# Mutating a nanobody against a TetR family regulator

The target is a TetR family transcriptional regulator from Actinomycetes, and the sequence used may cover only one domain of it. The binding site is a largely helical surface where hydrophobic side chains lie among charged ones. All structures and outcomes described here were computed, and none was measured in an experiment.

Target sequence: MTIAELEQFRAPRPRRADGARNFDAIVLAARAAFRRDGADVALEAIADAAGVGIATLYRNFPTRESLIQHLYIDEIESIVADAQAVEGLEPWPALLAWMHRFADRIGAKNALATTLDPSGDVYEACTRTIIATALPIVERARAAGELDPGISESDLTRGVYGIATMPVDSETQRHRVLDALMAGMRRG

Starting binder, a nanobody of 126 residues: EVQLVESGGGLVQPGGSLRLSCAASGRTGRIYSMAWFRQAPGQEREFVAGILLLVDRTLYADSVRGRFTNSRDNSKNTLYLQMNSLRAEDTAVYYCAATRRIYWFVPEEEDDFDYWGQGTLVTVSS

A model of the two together, with the target as the first chain:
């Protein structure tokens, strides 16, 4: 599954420099606002934070859904880029590093995932991309003998996803618990 | 809401072959995994073969790897199990299972699946 499939769901970025600056400012402000304030953040607050009028926001992102989809696709592309970034690491360090970055991007505080229509084409395409990205990293660690042979694919998937999405007192807690889980799944 | 109907079971001699079919009907959209399980007399139900539909990844139990082939016809919502080189220990009721839950790897546990067929009997007897 390729990032090219996801481009059809993006709002087009203006070619002119001033339009592109406004577009980028909206995306930056929106990402911060959704992470901080969750799914209910007002679009007017995003426009204010971006230094643009609400009309300018709507010209770039005609619906709230189009903005959310654009931001979520950015997170998925980052997950794919993270997989490339760990290719030079040994199998277990690569798996561990990628899992921590995955938890940061898809964790429970990422309101974008919870606002997408789970029956929609965007959600399915993003999910396919995540799975296709994760599989080679896990298989590399398994082929190197780094995973405990008693740990099934189901065990690993359920454990990591559970930690990524669980409520936490802090993100430091999430990563500490992820470290503990992964240490337990490593061949001793 | 999803109905699974297995067919193709029967009596076969050791070394023989059978092809099982599982036809899915009803609200079959967003089925993300399907699998075959089997239950021999006096035994727990066990995973045989499964498929993760989003990325077309298959997994086989060690006892059947190399002898059984799992395949699917997406246009017909049908899962197939080609069983070759059958042995007496393959005698069991074979069940088709499906789920709408998204898993990153082929699910292998009974509790991973939401929908089950009624089963089809395969008997391997000399």
């Amino acid at each position: 599954m390729t990032i090219a499939e996801l481009e059809q769901f993006r709002a087009p970025r203006p070619r002119r420099a001033d339009g592109a600056r406004n577009f980028d400012a909206i995306v930056l402000a929106a990402r911060a606002a959704f992470r901080r304030d969750g799914a209910d953040v007002a679009l007017e607050a995003i426009a204010d934070a971006a230094g643009v009028g609400i009309a300018t926001l709507y010209r770039n992102f005609p619906t709230r859904e189009s903005l959310i989809q654009h931001l979520y696709i950015d997170e998925i592309e980052s997950i794919v880029a993270d997989a490339q970034a760990v290719e030079g690491l040994e199998p277990w360090p690569a798996l561990l590093a990628w899992m921590h970055r995955f938890a940061d991007r898809i964790g429970a505080k990422n309101a974008l995932a919870t606002t997408l229509d789970p029956s929609g084409d965007v959600y399915e395409a993003c999910t396919r991309t995540i799975i296709a990205t994760a599989l080679p990293i896990v298989e590399r660690a398994r082929a190197a003998g780094e995973l405990d042979p008693g740990i099934s694919e189901s065990d690993l998937t359920r454990g990591v996803y559970g930690i990524a999405t669980m409520p936490v007192d802090s993100e430091t807690q999430r990563h500490r618990v992820l470290d503990a889980l992964m240490a337990g799944m490593r061949r001793g | 809401e999803v109905q699974l109907v297995e067919s193709g079971g029967g009596l076969v001699q050791p070394g023989g072959s059978l092809r099982l079919s599982c036809a899915a009907s009803g609200r079959t959209g967003r089925i993300y995994s399907m699998a075959w399980f089997r239950q021999a007399p006096g035994q727990e139900r066990e995973f045989v073969a499964g498929i993760l539909l989003l990325v077309d990844r298959t997994l086989y139990a060690d006892s059947v790897r190399g002898r059984f082939t799992n395949s699917r016809d997406n246009s017909k919502n049908t899962l197939y199990l080609q069983m070759n080189s059958l042995r007496a220990e393959d005698t069991a009721v074979y069940y088709c299972a499906a789920t709408r839950r998204i898993y990153w790897f082929v699910p292998e546990e009974e509790d991973d699946f939401d929908y089950w067929g009624q089963g089809t009997l395969v008997t391997v007897s000399s």

Positions are numbered sequentially along each chain, not by an antibody scheme. At the start, R30 in the binder's CDR1 loop paired with target D121 and E124. In CDR2, L54 lay against target E124 and T127, V55 against I131, and R57 paired with E139 and E153. In CDR3, I102, W104 and F105 packed against the target's helices, and D112 paired with target R158.

## Trial 1: W to Q at position 104

According to the structural model, W to Q at position 104 greatly decreased binding. The tryptophan had rested against target F102, I130, I131 and T157, a mostly hydrophobic patch. With glutamine, the binder could not be placed reliably. A smaller, polar side chain probably covered this patch poorly.

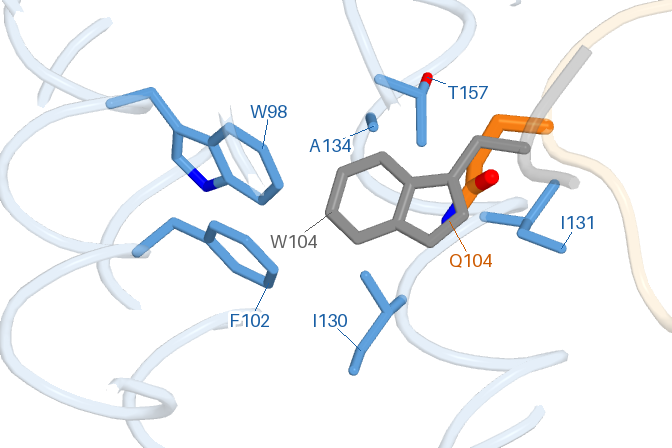
W to Q at position 104, with the old side chain in gray, the new one in orange, and target residues including F102, I130 and I131 in blue. Dashes in these pictures mark polar contacts in a single prediction; the text counts only contacts that most of the models share.

## Trial 2: R to K at position 30

With R to K at position 30, binding would probably be improved. Lysine kept the salt bridges to target D121 and E124 but gave up arginine's packing and backbone hydrogen bond with S119. Elsewhere, binder Y32 gained a hydrogen bond to target E124, R57 packed against E153, and W104 reached T127. The benefit may have come from these adjustments. K30 was carried forward.

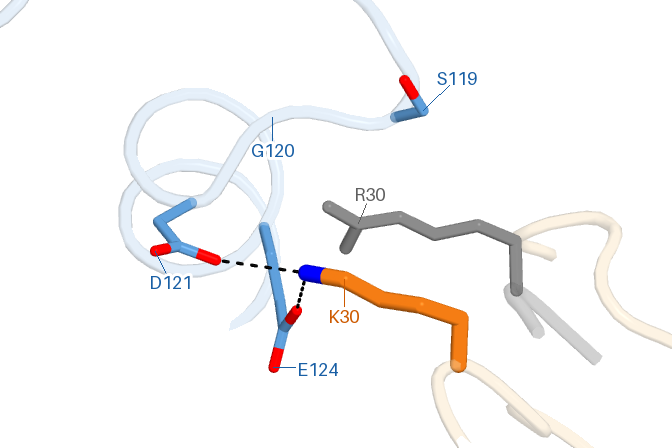
R to K at position 30, with target S119, D121 and E124.

## Trial 3: W to I at position 104

W to I at position 104 probably meant a large loss in affinity. In the running best, tryptophan touched target F102, T127, I130, I131 and Y161, whereas the isoleucine variant had no dependable pose. Hydrophobicity alone seemed insufficient, perhaps because a branched chain lacks the flat face of a ring.

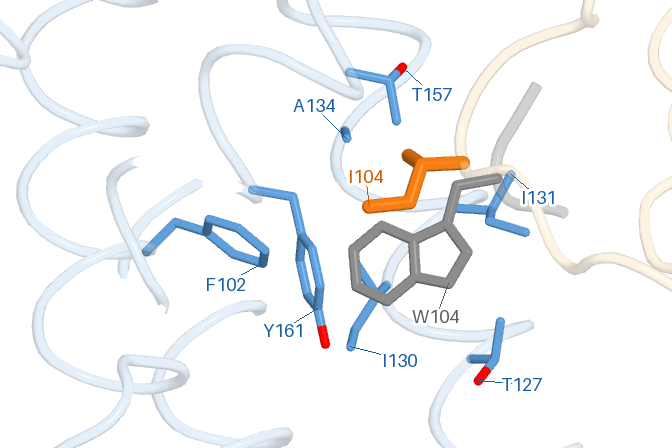
W to I at position 104, with target F102, I130, I131 and Y161.

## Trial 4: Y to N at position 32

The binder with Y to N at position 32 was expected to bind less avidly than the running best. Tyrosine had packed against target E124 and hydrogen-bonded to it, while the shorter asparagine only grazed it. New contacts from binder K30 and F105 came with losses at R57, W104 and F105. Tyrosine's reach probably mattered.

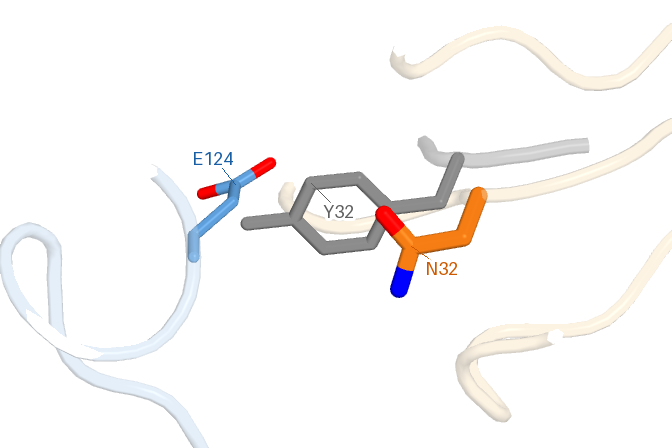
Y to N at position 32, with target E124.

## Trial 5: Y to F at position 103 and W to R at position 104

Together, Y to F at position 103 and W to R at position 104 were predicted to bind far more weakly than the running best. No reliable pose emerged. Binder Y103 had only brushed target I131, whereas W104 covered the hydrophobic patch. Putting a charge there is the likelier problem, although the mutations were not separated.

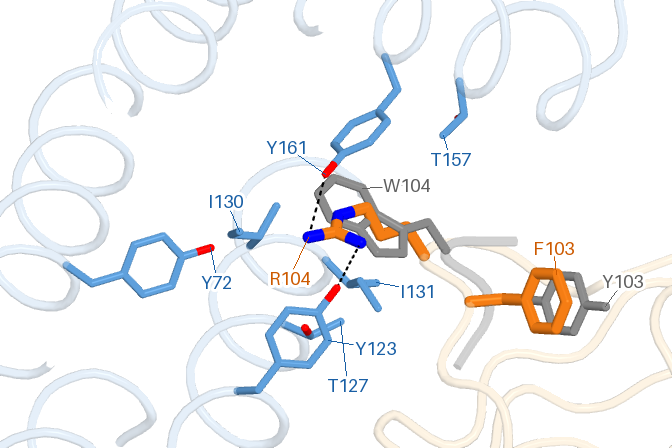
Y to F at position 103 and W to R at position 104, with target T127, I130, I131 and Y161.

## Trial 6: L to I at position 54

The variant with L to I at position 54 showed reduced predicted binding. Leucine had packed against target E124 and R128. Isoleucine lay against T127 and R128 and made a backbone hydrogen bond to R128. Farther away, binder F105 traded target S154 for L135 and V138, while R57 and W104 lost packing. The local contacts do not clearly explain the loss, though branching nearer the backbone may have altered the fit.

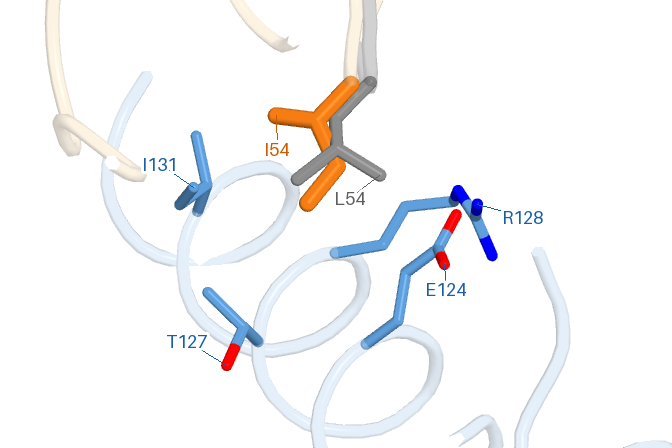
L to I at position 54, with target E124, T127 and R128.

## Trial 7: L to N at position 54

In the model, L to N at position 54 sharply decreased binding and left the binder's placement uncertain. Charged residues such as target E124 and R128 also have nonpolar stems, which leucine can lean on. Asparagine, similar in shape but polar, probably could not do the same.

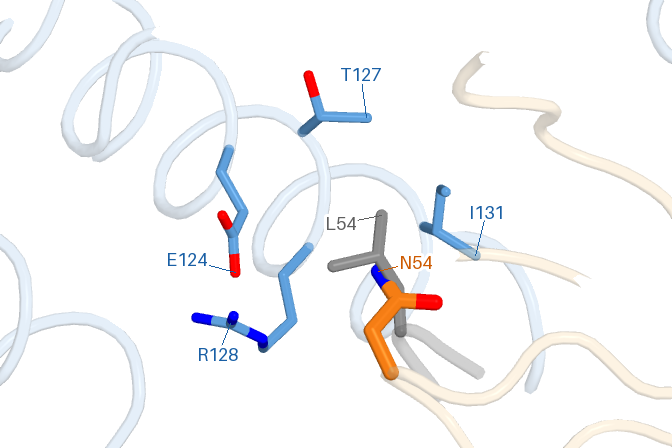
L to N at position 54, laid onto the earlier design's pose, with target E124, T127, R128 and I131.

## Trial 8: Y to S at position 32 and W to F at position 104

Combining Y to S at position 32 with W to F at position 104 would probably compromise binding badly. There was no trustworthy pose. Serine is likely too short to reach target E124, and phenylalanine offers a smaller ring to the hydrophobic patch. Either or both could have been responsible.

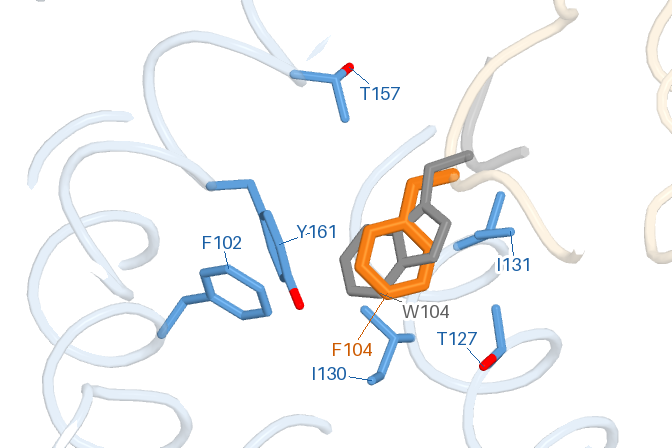
W to F at position 104, with target F102, I130, I131 and Y161.

## Trial 9: Y to S at position 103 and F to L at position 105

Y to S at position 103 with F to L at position 105 probably brought a steep loss in affinity. Binder Y103 had made little contact, but F105 had lain across target E153, S154, T157 and R158. With both rings gone, the model found no convincing pose, and neither mutation can be blamed alone.

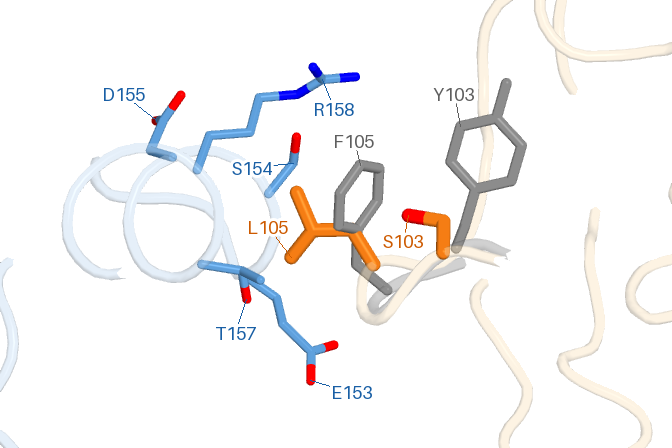
Y to S at position 103 and F to L at position 105, laid onto the earlier design's pose, with target E153, S154, T157 and R158.

## Trial 10: F to E at position 105

With F to E at position 105, the binder was expected to bind far less avidly than the running best. Again it could not be placed with confidence. Glutamate might have paired with target R158, but it also removed a ring and brought negative charge toward target E153. Packing seemed more valuable here than a possible salt bridge.

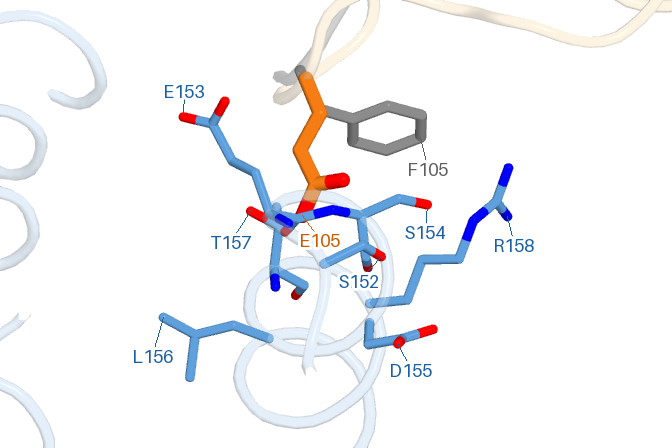
F to E at position 105, laid onto the earlier design's pose, with target E153, D155 and R158.

## Trial 11: L to V at position 54 and W to F at position 104

The binder with L to V at position 54 and W to F at position 104 was computed to bind much more weakly than the running best. Its pose was unresolved. The mutations shrank the side chains facing target E124 and R128 and the hydrophobic patch. Valine branches early, like the unfavorable isoleucine, but the two effects could not be disentangled.

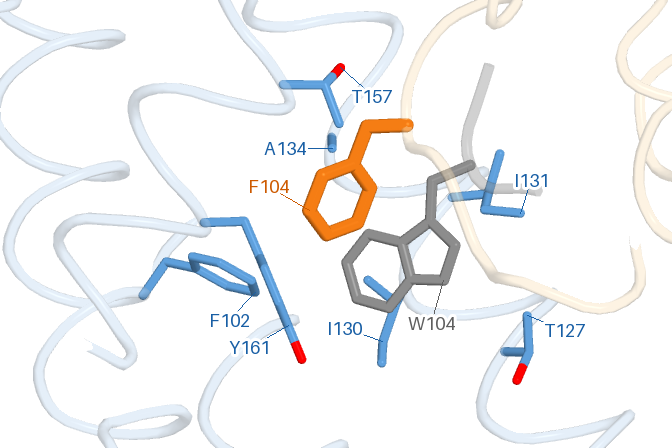
W to F at position 104, with target F102, I130, A134 and Y161.

## Trial 12: Y to I at position 32

The variant with Y to I at position 32 showed greatly reduced predicted binding, with no settled pose. Isoleucine has neither the length nor the hydroxyl that tyrosine brought to target E124. Like asparagine before it, it probably could not replace that contact.

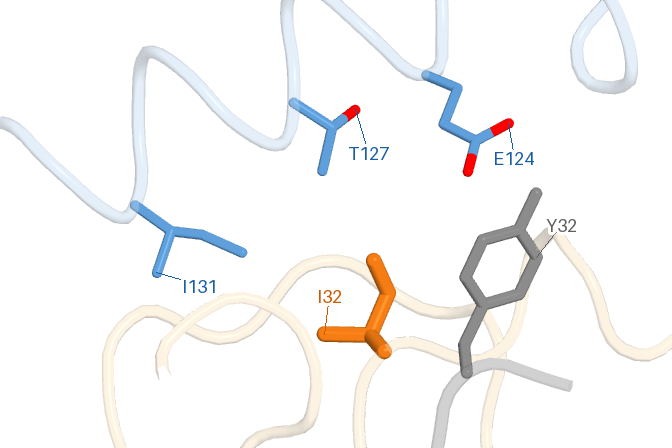
Y to I at position 32, with target E124, T127 and I131.

## Trial 13: R to Y at position 57 and R to F at position 101

According to the model, R to Y at position 57 with R to F at position 101 increased binding. Y57 kept the packing on target L135 and replaced the salt bridges to E139 and E153 with a hydrogen bond to E139. It also removed a positive charge that had started out near target R142. R101 had made no steady contact, whereas F101 packed against target T157 and R158.

The pose shifted as well. Binder L54 and I102 gained target I131, and Y103 gained S154. K30 lost its salt bridge to target D121, and Y32 let go of E124. Added packing appeared to outweigh the lost polar contacts, though this trial could not divide the credit. Both mutations were carried forward.

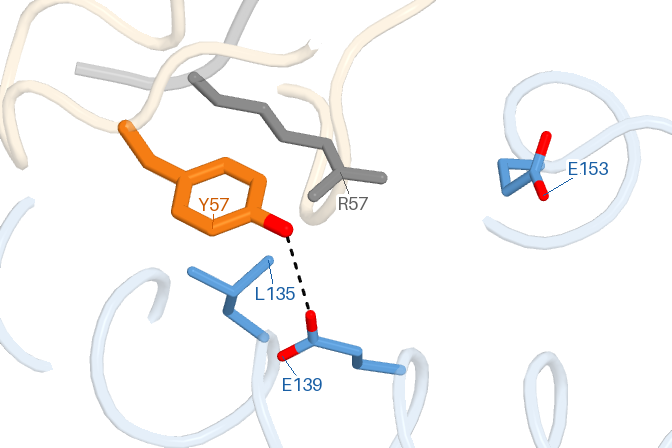
R to Y at position 57, with target L135, E139 and E153.

## Trial 14: Y to P at position 103

With Y to P at position 103, binding would probably be severely compromised. In the new pose, tyrosine packed against target S154, T157 and R158 and hydrogen-bonded to R158. Proline only skimmed target I131. The binder moved, and although F105 gained contacts, F101 lost target T157 and R158, and L54 lost I131. Proline's rigid backbone may have compounded the loss of the aromatic ring.

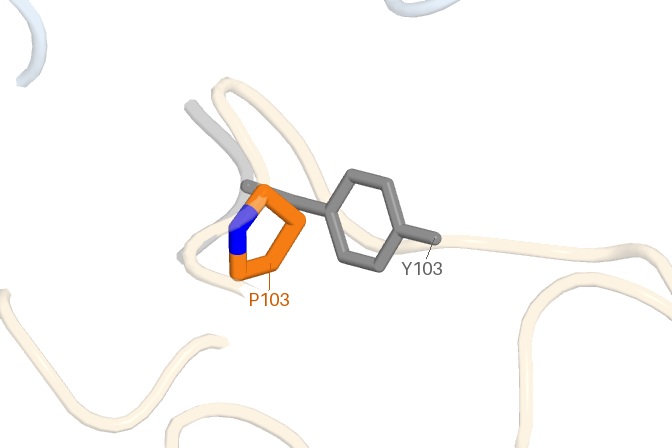
Y to P at position 103, with the old binder laid onto the new pose and no target residue close enough to draw.

## Trial 15: W to F at position 104

W to F at position 104 probably gave a gain in affinity. By now tryptophan sat among target W98, M99, F102, A134, V138, T157, V160 and Y161. Phenylalanine kept W98, M99, F102 and A134, while binder F105 picked up V138. The smaller ring may have fitted this pocket more comfortably, and it was carried forward.

The same mutation had appeared in trials 8 and 11, but with other partners and starting from the earlier pose. A poor result for a pair does not rule out each member.

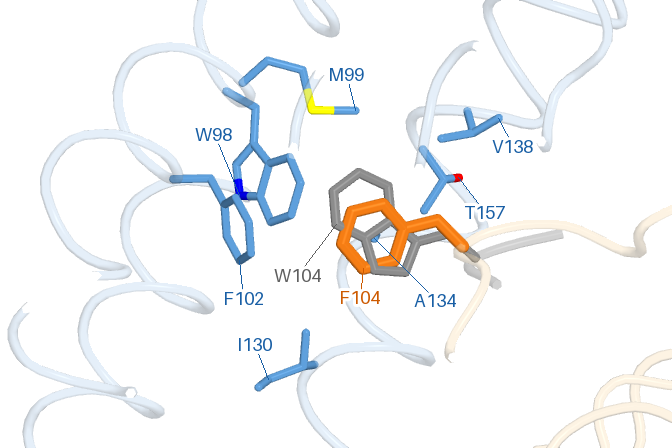
W to F at position 104, with target W98, M99, F102 and A134.

## Trial 16: F to R at position 101

The binder with F to R at position 101 was expected to bind less avidly than the running best. Phenylalanine had packed against target R158, while arginine found no lasting partner and may have been repelled. The pose shifted. Binder K30 and F104 gained contacts, but L52 lost target L135, I102 lost I131, and Y103 lost S154. This reversal supported a contribution from F101 itself, so it stayed.

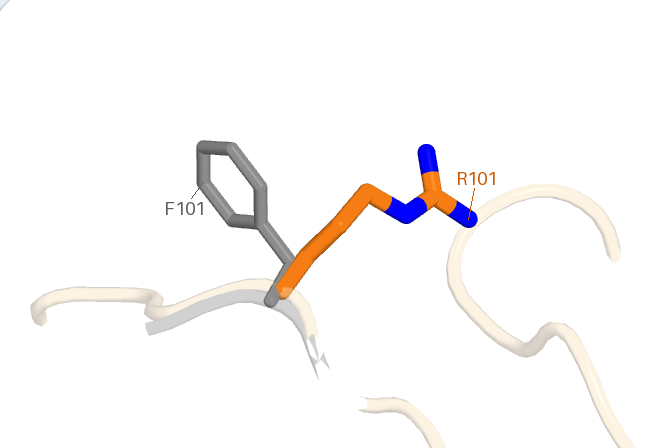
F to R at position 101, with the old binder laid onto the new pose and no target residue close enough to draw.

## The final design

The best design overall came from trial 15 and carried K30, Y57, F101 and F104. It was predicted to bind far better than the starting nanobody, with a confidently modelled interface.

Final sequence: EVQLVESGGGLVQPGGSLRLSCAASGRTGKIYSMAWFRQAPGQEREFVAGILLLVDYTLYADSVRGRFTNSRDNSKNTLYLQMNSLRAEDTAVYYCAATRFIYFFVPEEEDDFDYWGQGTLVTVSS

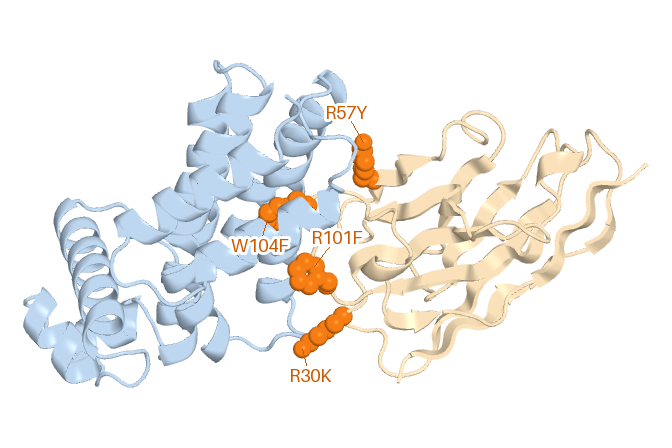
The final complex, with the target in pale blue, the binder in pale orange, and side chains that differ from the start as orange spheres.

## What this target wants from a binder

The predictions favor an aromatic CDR3. Binder position 104 suited a ring against target W98, M99, F102 and A134, with phenylalanine preferred in the final pose. F105 covered target L135, V138 and their charged neighbors. F101 and Y103 both packed against target R158, with Y103 adding a hydrogen bond.

In CDR2, the predictions favor leucine at 54, against target E124, T127, R128 and I131. Tyrosine at 57 suited target L135 and E139, though it was never tested alone. In CDR1, lysine was preferred at 30 and tyrosine at 32, but both were tested before the pose shifted, and they ended up against target P118 and T127 respectively. Binder E108 paired with target R142, and D112 hydrogen-bonded to S154, but neither was mutated.

The predictions argue against non-aromatic residues at 104, glutamate at 105, proline at 103, arginine at 101, isoleucine or asparagine at 54, and shorter side chains at 32.